# Fitting an antibody to the RNA-binding protein KhpA

How do you hold on to a surface built largely from glycines and positive charges? Glycine offers no side chain to grip, while arginine and lysine pay a price for leaving water unless they find polar partners. That was the problem posed by this site on KhpA, an RNA-binding protein from Bacillota.

Here is the target, possibly a single domain of the protein: MNEPVPSGARALLVLLLSNLVDHPDAVRVLEQERSGAVIFRVSVHPEDVGKVVGRGGRIVKAIRNLVRAAASQEGRRAMVEVGSP

And here is the starting antibody Fv: VH: EVQLVESGGGLVQPGGSLRLSCVASGLLSDFSELSWVRQAPGKGLEWVSAIVGRGGTTYYSDSVKGRFTISRDSSMNTLYLQMDSLRVEDTAVYFCARDYLEEDEGYYELSDYIAYWGQGTLVTVSS VL: QSVVTQPPSVSAAPGQKVTISCSGGSFNFDLTDVSWYQQLPGTAPKLLIYDNNKRASGIPDRFSGSKSGTSATLDITGLQTGDEADYYCGTDDLSKDTMVFGGGTKLTVL

Every structure and outcome you will meet was computed, with predicted complexes judged at their interface, and nothing was measured. Numbering runs sequentially along each chain, without an antibody numbering scheme. Antibody residues carry VH or VL, and all others belong to the target.

The site combined helical residues, a loop from Gly54 to Gly57, and a strand edge around Val82. Each variant was built on the best design so far, which I call the baseline.

## 1. Glycines in CDR-H2

With VH Gly53 to Asn and VH Gly55 to Arg, predicted affinity for the target decreased. VH Gly53 had grazed Val49 and Gly50, and VH Gly55 had made a backbone hydrogen bond with Pro46. The variant gave no reliable pose. Perhaps this close approach left little room for side chains, but we cannot tell which replacement mattered.

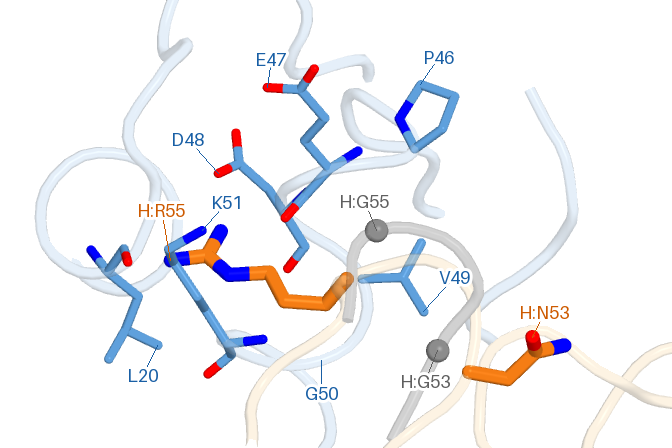
VH Gly53 to Asn and VH Gly55 to Arg, overlaid on the baseline pose near Pro46, Val49 and Gly50, with old side chains gray, new ones orange and target residues blue. The close-ups each come from a single predicted structure, whose polar contacts are dashed; a bond that most other predictions lack is treated as absent in the text.

## 2. CDR-H2 and CDR-H3

Once VH Gly55 to Met and VH Tyr107 to Ser were introduced, the modelled interaction weakened. The ring of VH Tyr107 had lain across Arg41, Glu81, Val82 and Gly83, a span serine is too small to cover. Methionine also added bulk near Pro46. Either could have contributed, but the pose was too uncertain to show new contacts.

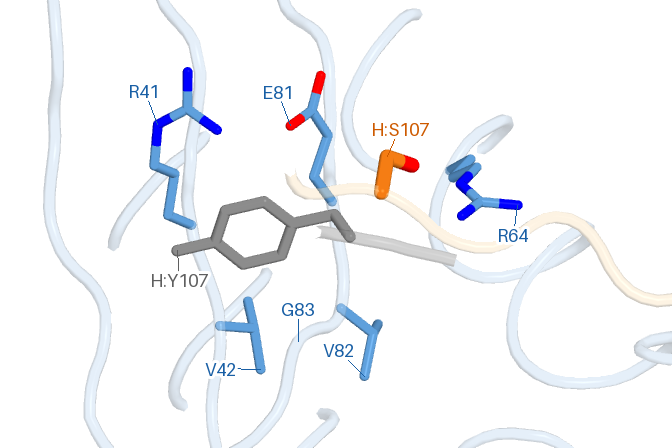
VH Tyr107 to Ser, overlaid on the baseline pose beside Arg41 and Glu81 to Gly83.

## 3. Neighbors in CDR-H3

Against the baseline, VH Ser111 to Val with VH Asp112 to Tyr kept predicted affinity about level. The serine had brushed Gly56 and the aspartate had rested against it, while neither new residue held a steady contact. VL Asp92 lost its salt bridge to Arg58, but bridges appeared elsewhere with Arg41 and Lys61. Gains may have offset losses, and the baseline stood.

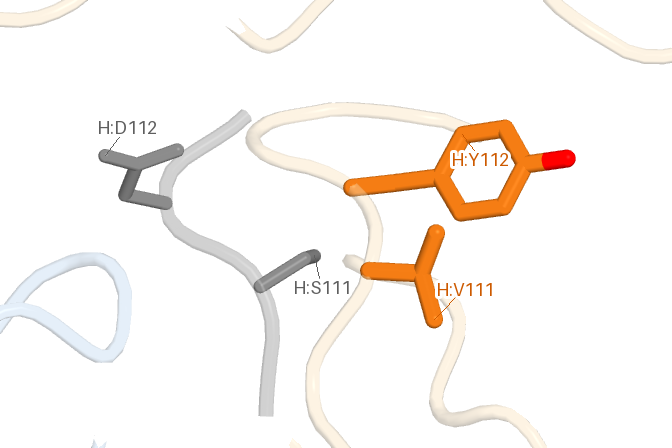
VH Ser111 to Val and VH Asp112 to Tyr, with the old binder overlaid on the new pose and no target residue close enough to draw.

## 4. Leucines in CDR-H1 and CDR-H3

VH Leu28 to Ile with VH Leu101 to Val was a predicted gain for binding. Neither position touched the target steadily before or after, so the contacts do not explain it. Side chains that branch next to the backbone restrict its motion and might have steadied these loops. Both replacements entered the baseline.

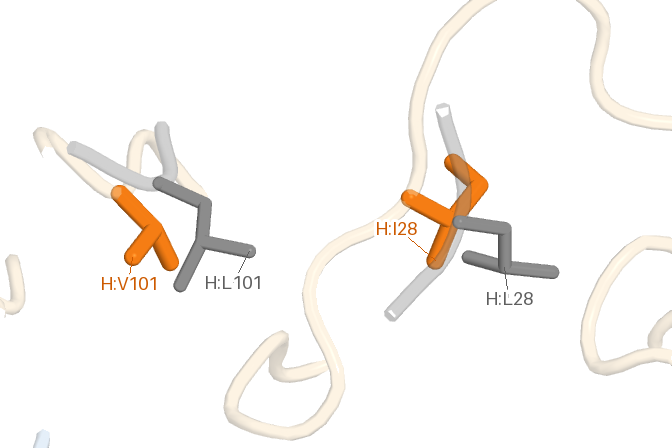
VH Leu28 to Ile and VH Leu101 to Val, with no target residue in range.

## 5. Polar residues in CDR-L2

Next came VL Asn53 to Asp and VL Lys54 to Gln, and computed affinity was roughly maintained. The pair made the loop more negative, which might suit a basic site, but neither position had a steady target contact in either form. The baseline was kept.

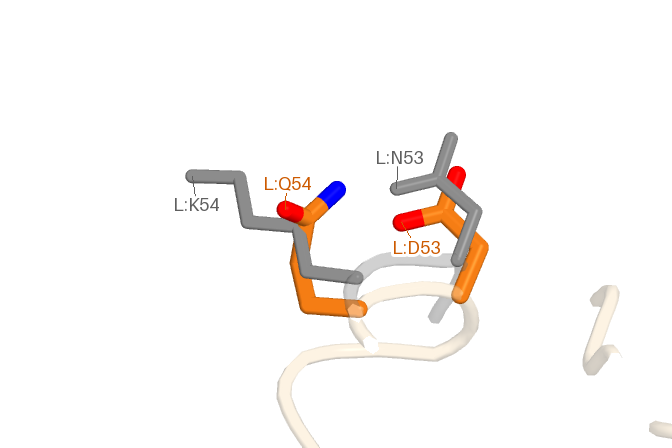
VL Asn53 to Asp and VL Lys54 to Gln, with no target residue nearby.

## 6. CDR-H3 and CDR-L3

With VH Tyr108 to Phe and VL Leu94 to Val, expected affinity stayed about the same. Losing the hydroxyl removed a hydrogen bond to Ser84, but the phenylalanine leaned on Val82 and retained the backbone hydrogen bond to Arg64. The shorter valine gave up the leucine's contact with Arg58. These exchanges seemed tolerable together, though neither was carried forward.

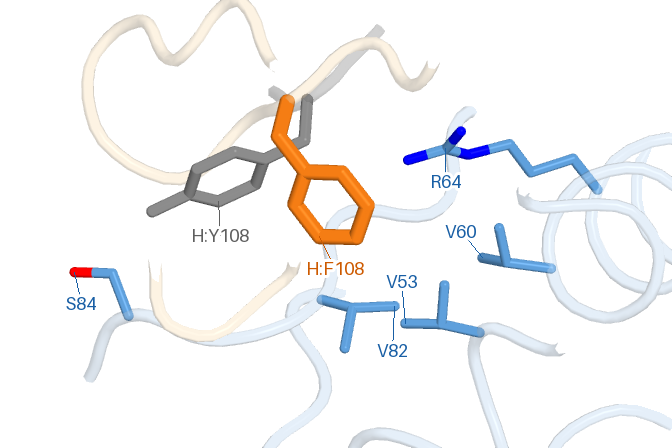
VH Tyr108 to Phe among Val53, Arg64, Val82 and Ser84.

## 7. CDR-H3 and CDR-L2

Once VH Asp99 to Asn and VL Asn53 to Asp were introduced, the predicted interaction strengthened greatly. VH Asp99 had made no steady target contact, and the asparagine only grazed Gly56. VL Asp53 remained out of contact. Elsewhere, VH Asp30 settled against Val49, VH Phe31 reached Val53, and VH Tyr59 regained a hydrogen bond to the Arg55 backbone, while some contacts with Pro46 and Arg64 disappeared.

Removing a charge at the edge of the interface may have let the loops seat better. VL Asn53 to Asp had changed little in variant 5, which points toward VH Asn99 without isolating it. The pair joined the baseline.

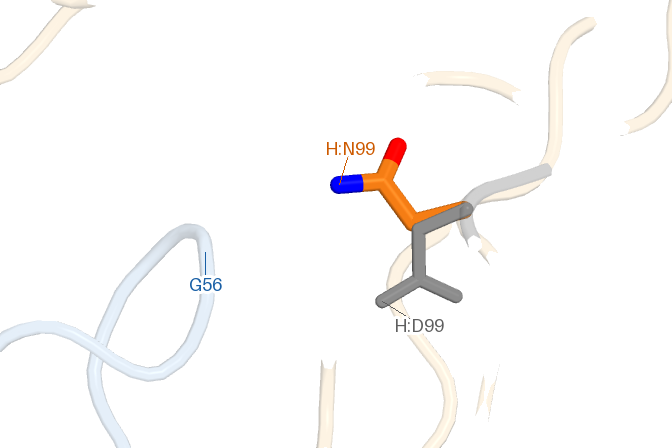
VH Asp99 to Asn beside Gly56.

## 8. CDR-H2 and CDR-L3

Relative to this baseline, VH Tyr59 to Phe with VL Asp92 to Thr lowered predicted affinity. Phenylalanine still lay against Arg55 but had no hydroxyl to bond with its backbone. VL Asp92 had formed salt bridges with Arg55 and Arg58, whereas threonine offered only a hydrogen bond to Arg55. Both replacements removed polar partners from the arginines, a plausible cause.

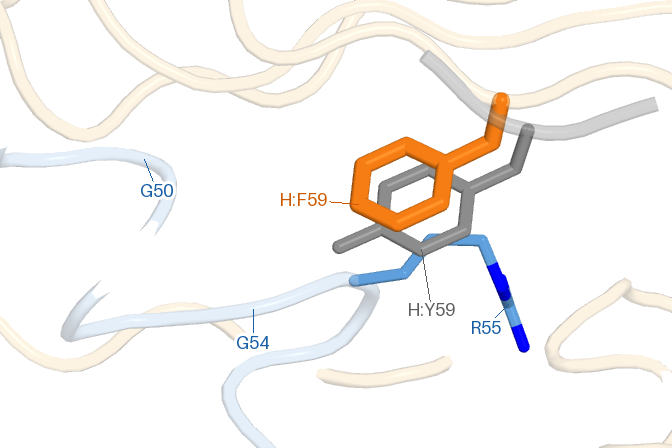
VH Tyr59 to Phe near Gly50, Gly54 and Arg55.

## 9. Side-chain size in VH

VH Val52 to Phe with VH Tyr107 to Leu was a large predicted loss for binding. The valine had nestled against Gly50, Val53, Gly54 and Arg55. Phenylalanine kept Gly50 and Val53 but traded the loop contacts for Val49. Leucine retained only Glu81 from the tyrosine's broad footprint, and VH Tyr108 lost a backbone hydrogen bond with Val82. As in variant 2, the flat ring may have been missed, though it was never replaced alone.

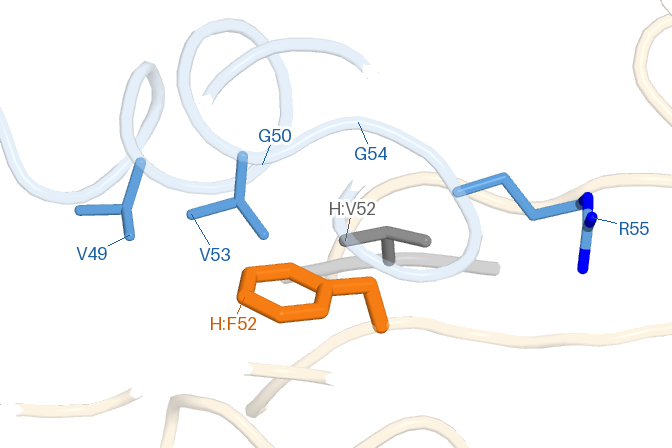
VH Val52 to Phe beside Val49, Gly50 and Val53 to Arg55.

## 10. Aspartates in CDR-L3

Then came VL Asp92 to Asn and VL Asp97 to Glu, and modelled affinity worsened. Asparagine preserved the shape but not the charge, exchanging the salt bridges for a hydrogen bond to Arg55. VL Asp97 had only skimmed Arg55, while glutamate bonded to it through its backbone and formed a salt bridge with Arg58. VH Tyr59 also lost its hydrogen bond. Supplying the charge from another position apparently did not compensate.

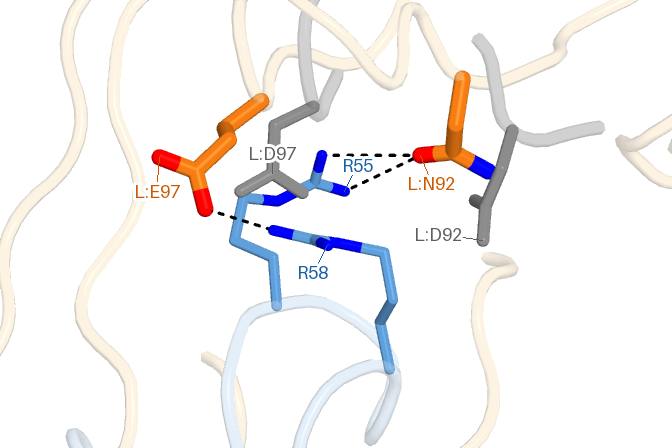
VL Asp92 to Asn and VL Asp97 to Glu with Arg55 and Arg58.

## 11. CDR-H2 and CDR-L3 revisited

With VH Gly53 to Tyr and VL Asp92 to Asn, predicted affinity decreased sharply. Asparagine again gave up the salt bridges for a hydrogen bond to Arg55. Where glycine had just met Gly50, tyrosine pressed on Val49 and Pro85, and VH Asp30 and VH Phe31 lost contact with Val49 and Gly83, respectively. The drop exceeded that of variant 10, suggesting that the new ring crowded its neighbors.

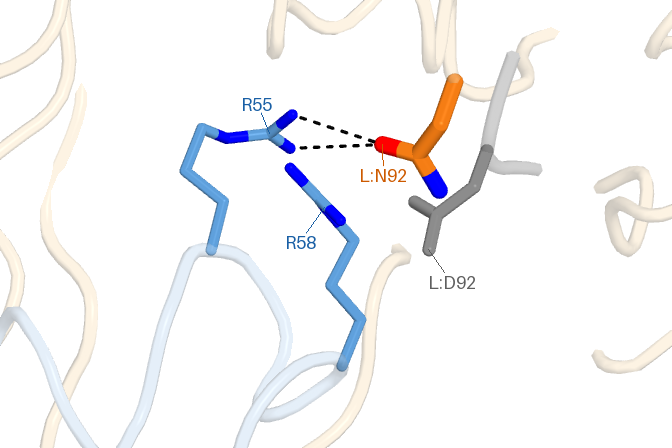
VL Asp92 to Asn facing Arg55 and Arg58.

## 12. CDR-H1 and CDR-H3

Once VH Glu33 to Gln and VH Leu110 to Val were introduced, the computed interaction weakened. Glutamine still rested on Arg55 and bonded to the Gly56 backbone, but the salt bridge with Arg55 was gone, and a new one from VL Asp97 apparently did not make up for it. Valine kept the leucine's contact with Val53 while losing Gly56 and Gly57. This variant alone could not separate the two effects.

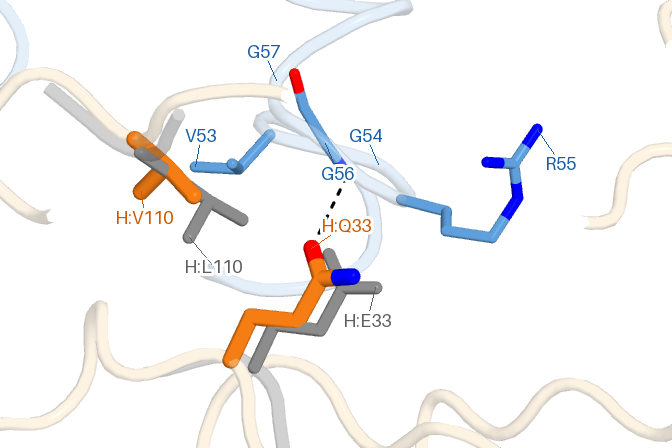
VH Glu33 to Gln and VH Leu110 to Val along Val53 to Gly57.

## 13. CDR-H1 and CDR-H3 revisited

Compared with the baseline, VH Ser32 to Asp with VH Leu110 to Val raised predicted affinity. Valine again touched only Val53, and VH position 32 had no steady contact before or after. VH Arg54 gained contact with Glu47, while VH Val52 lost Gly54 and Arg55. These shifts do not clearly explain the gain, but tolerance of valine here makes VH Glu33 to Gln the likelier cause of the previous loss. This variant became the baseline.

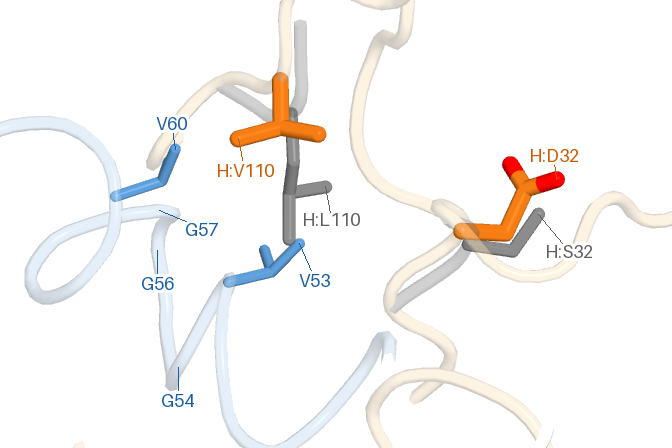
VH Ser32 to Asp and VH Leu110 to Val, shown with Val53, Gly56, Gly57 and Val60.

## 14. Beside Arg55

VH Tyr59 to Arg with VL Asp97 to Ile was a large loss for predicted binding. The tyrosine had lain against Arg55 and bonded to its backbone, and the aspartate had brushed the same residue. Adding a positive charge while removing a negative one probably made this region unwelcoming to Arg55, although no trustworthy pose emerged to check that.

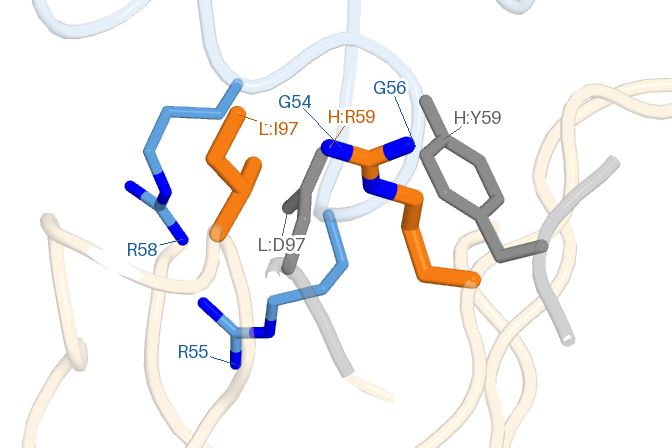
VH Tyr59 to Arg and VL Asp97 to Ile, drawn with Arg55, Gly56 and Arg58.

## 15. CDR-H1 and CDR-L1

We come to VH Phe31 to Gln and VL Leu31 to Tyr, for which expected affinity worsened greatly. The phenylalanine had covered Val49, Val53, Val82 and Gly83. Glutamine touched Val53 and bonded to the Val82 backbone but left the rest, and neighboring contacts with Pro46, Glu47 and Val49 vanished. VL Tyr31 preserved the backbone hydrogen bond to Arg58, so lost nonpolar packing is the likelier explanation.

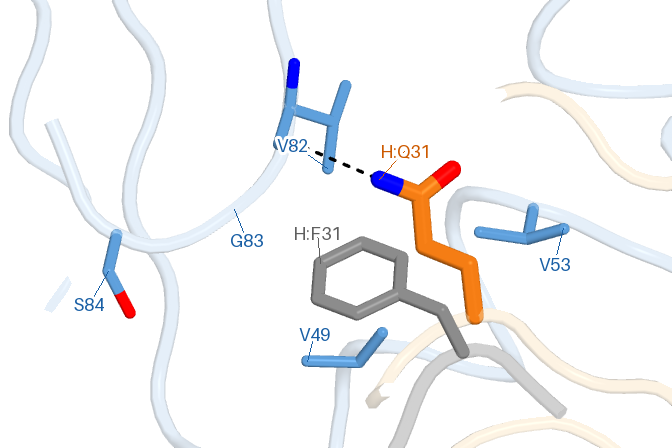
VH Phe31 to Gln among Val49, Val53, Val82 and Gly83.

## Where we arrived

The best design was variant 13, with a confidently modelled interface and far better predicted binding than the start. It carried VH Leu28 to Ile, VH Ser32 to Asp, VH Asp99 to Asn, VH Leu101 to Val, VH Leu110 to Val and VL Asn53 to Asp.

Its sequence was: VH: EVQLVESGGGLVQPGGSLRLSCVASGLISDFDELSWVRQAPGKGLEWVSAIVGRGGTTYYSDSVKGRFTISRDSSMNTLYLQMDSLRVEDTAVYFCARNYVEEDEGYYEVSDYIAYWGQGTLVTVSS VL: QSVVTQPPSVSAAPGQKVTISCSGGSFNFDLTDVSWYQQLPGTAPKLLIYDNDKRASGIPDRFSGSKSGTSATLDITGLQTGDEADYYCGTDDLSKDTMVFGGGTKLTVL

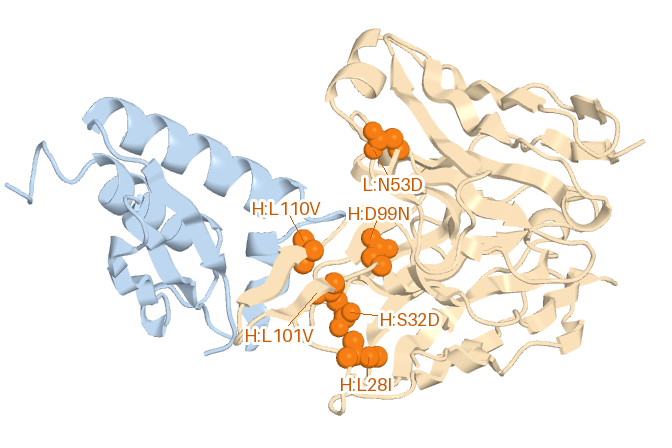
The final complex, with the target pale blue, the binder pale orange and side chains that differ from the start as orange spheres.

## What KhpA asks of a binder

Because replacements came in pairs, these lessons remain inferences. The predictions favor acidic partners for the target's arginines: VH Glu33 for Arg55, and VL Asp92 for Arg55 and Arg58. VH Glu109 paired with Arg64 but went untested. They also favor aromatic rings, with VH Phe31 on the valine patch, VH Tyr107 across the strands, and VH Tyr59 offering its hydroxyl to the Arg55 backbone.

Near the helix around Gly50, they favor small residues, namely VH Val52, VH Gly53 and VH Gly55. The gains came with modest replacements at or beyond the rim of the interface. What they disfavor is neutralizing the arginines' acidic partners, bringing positive charge toward Arg55, crowding CDR-H2, or stripping away those central rings.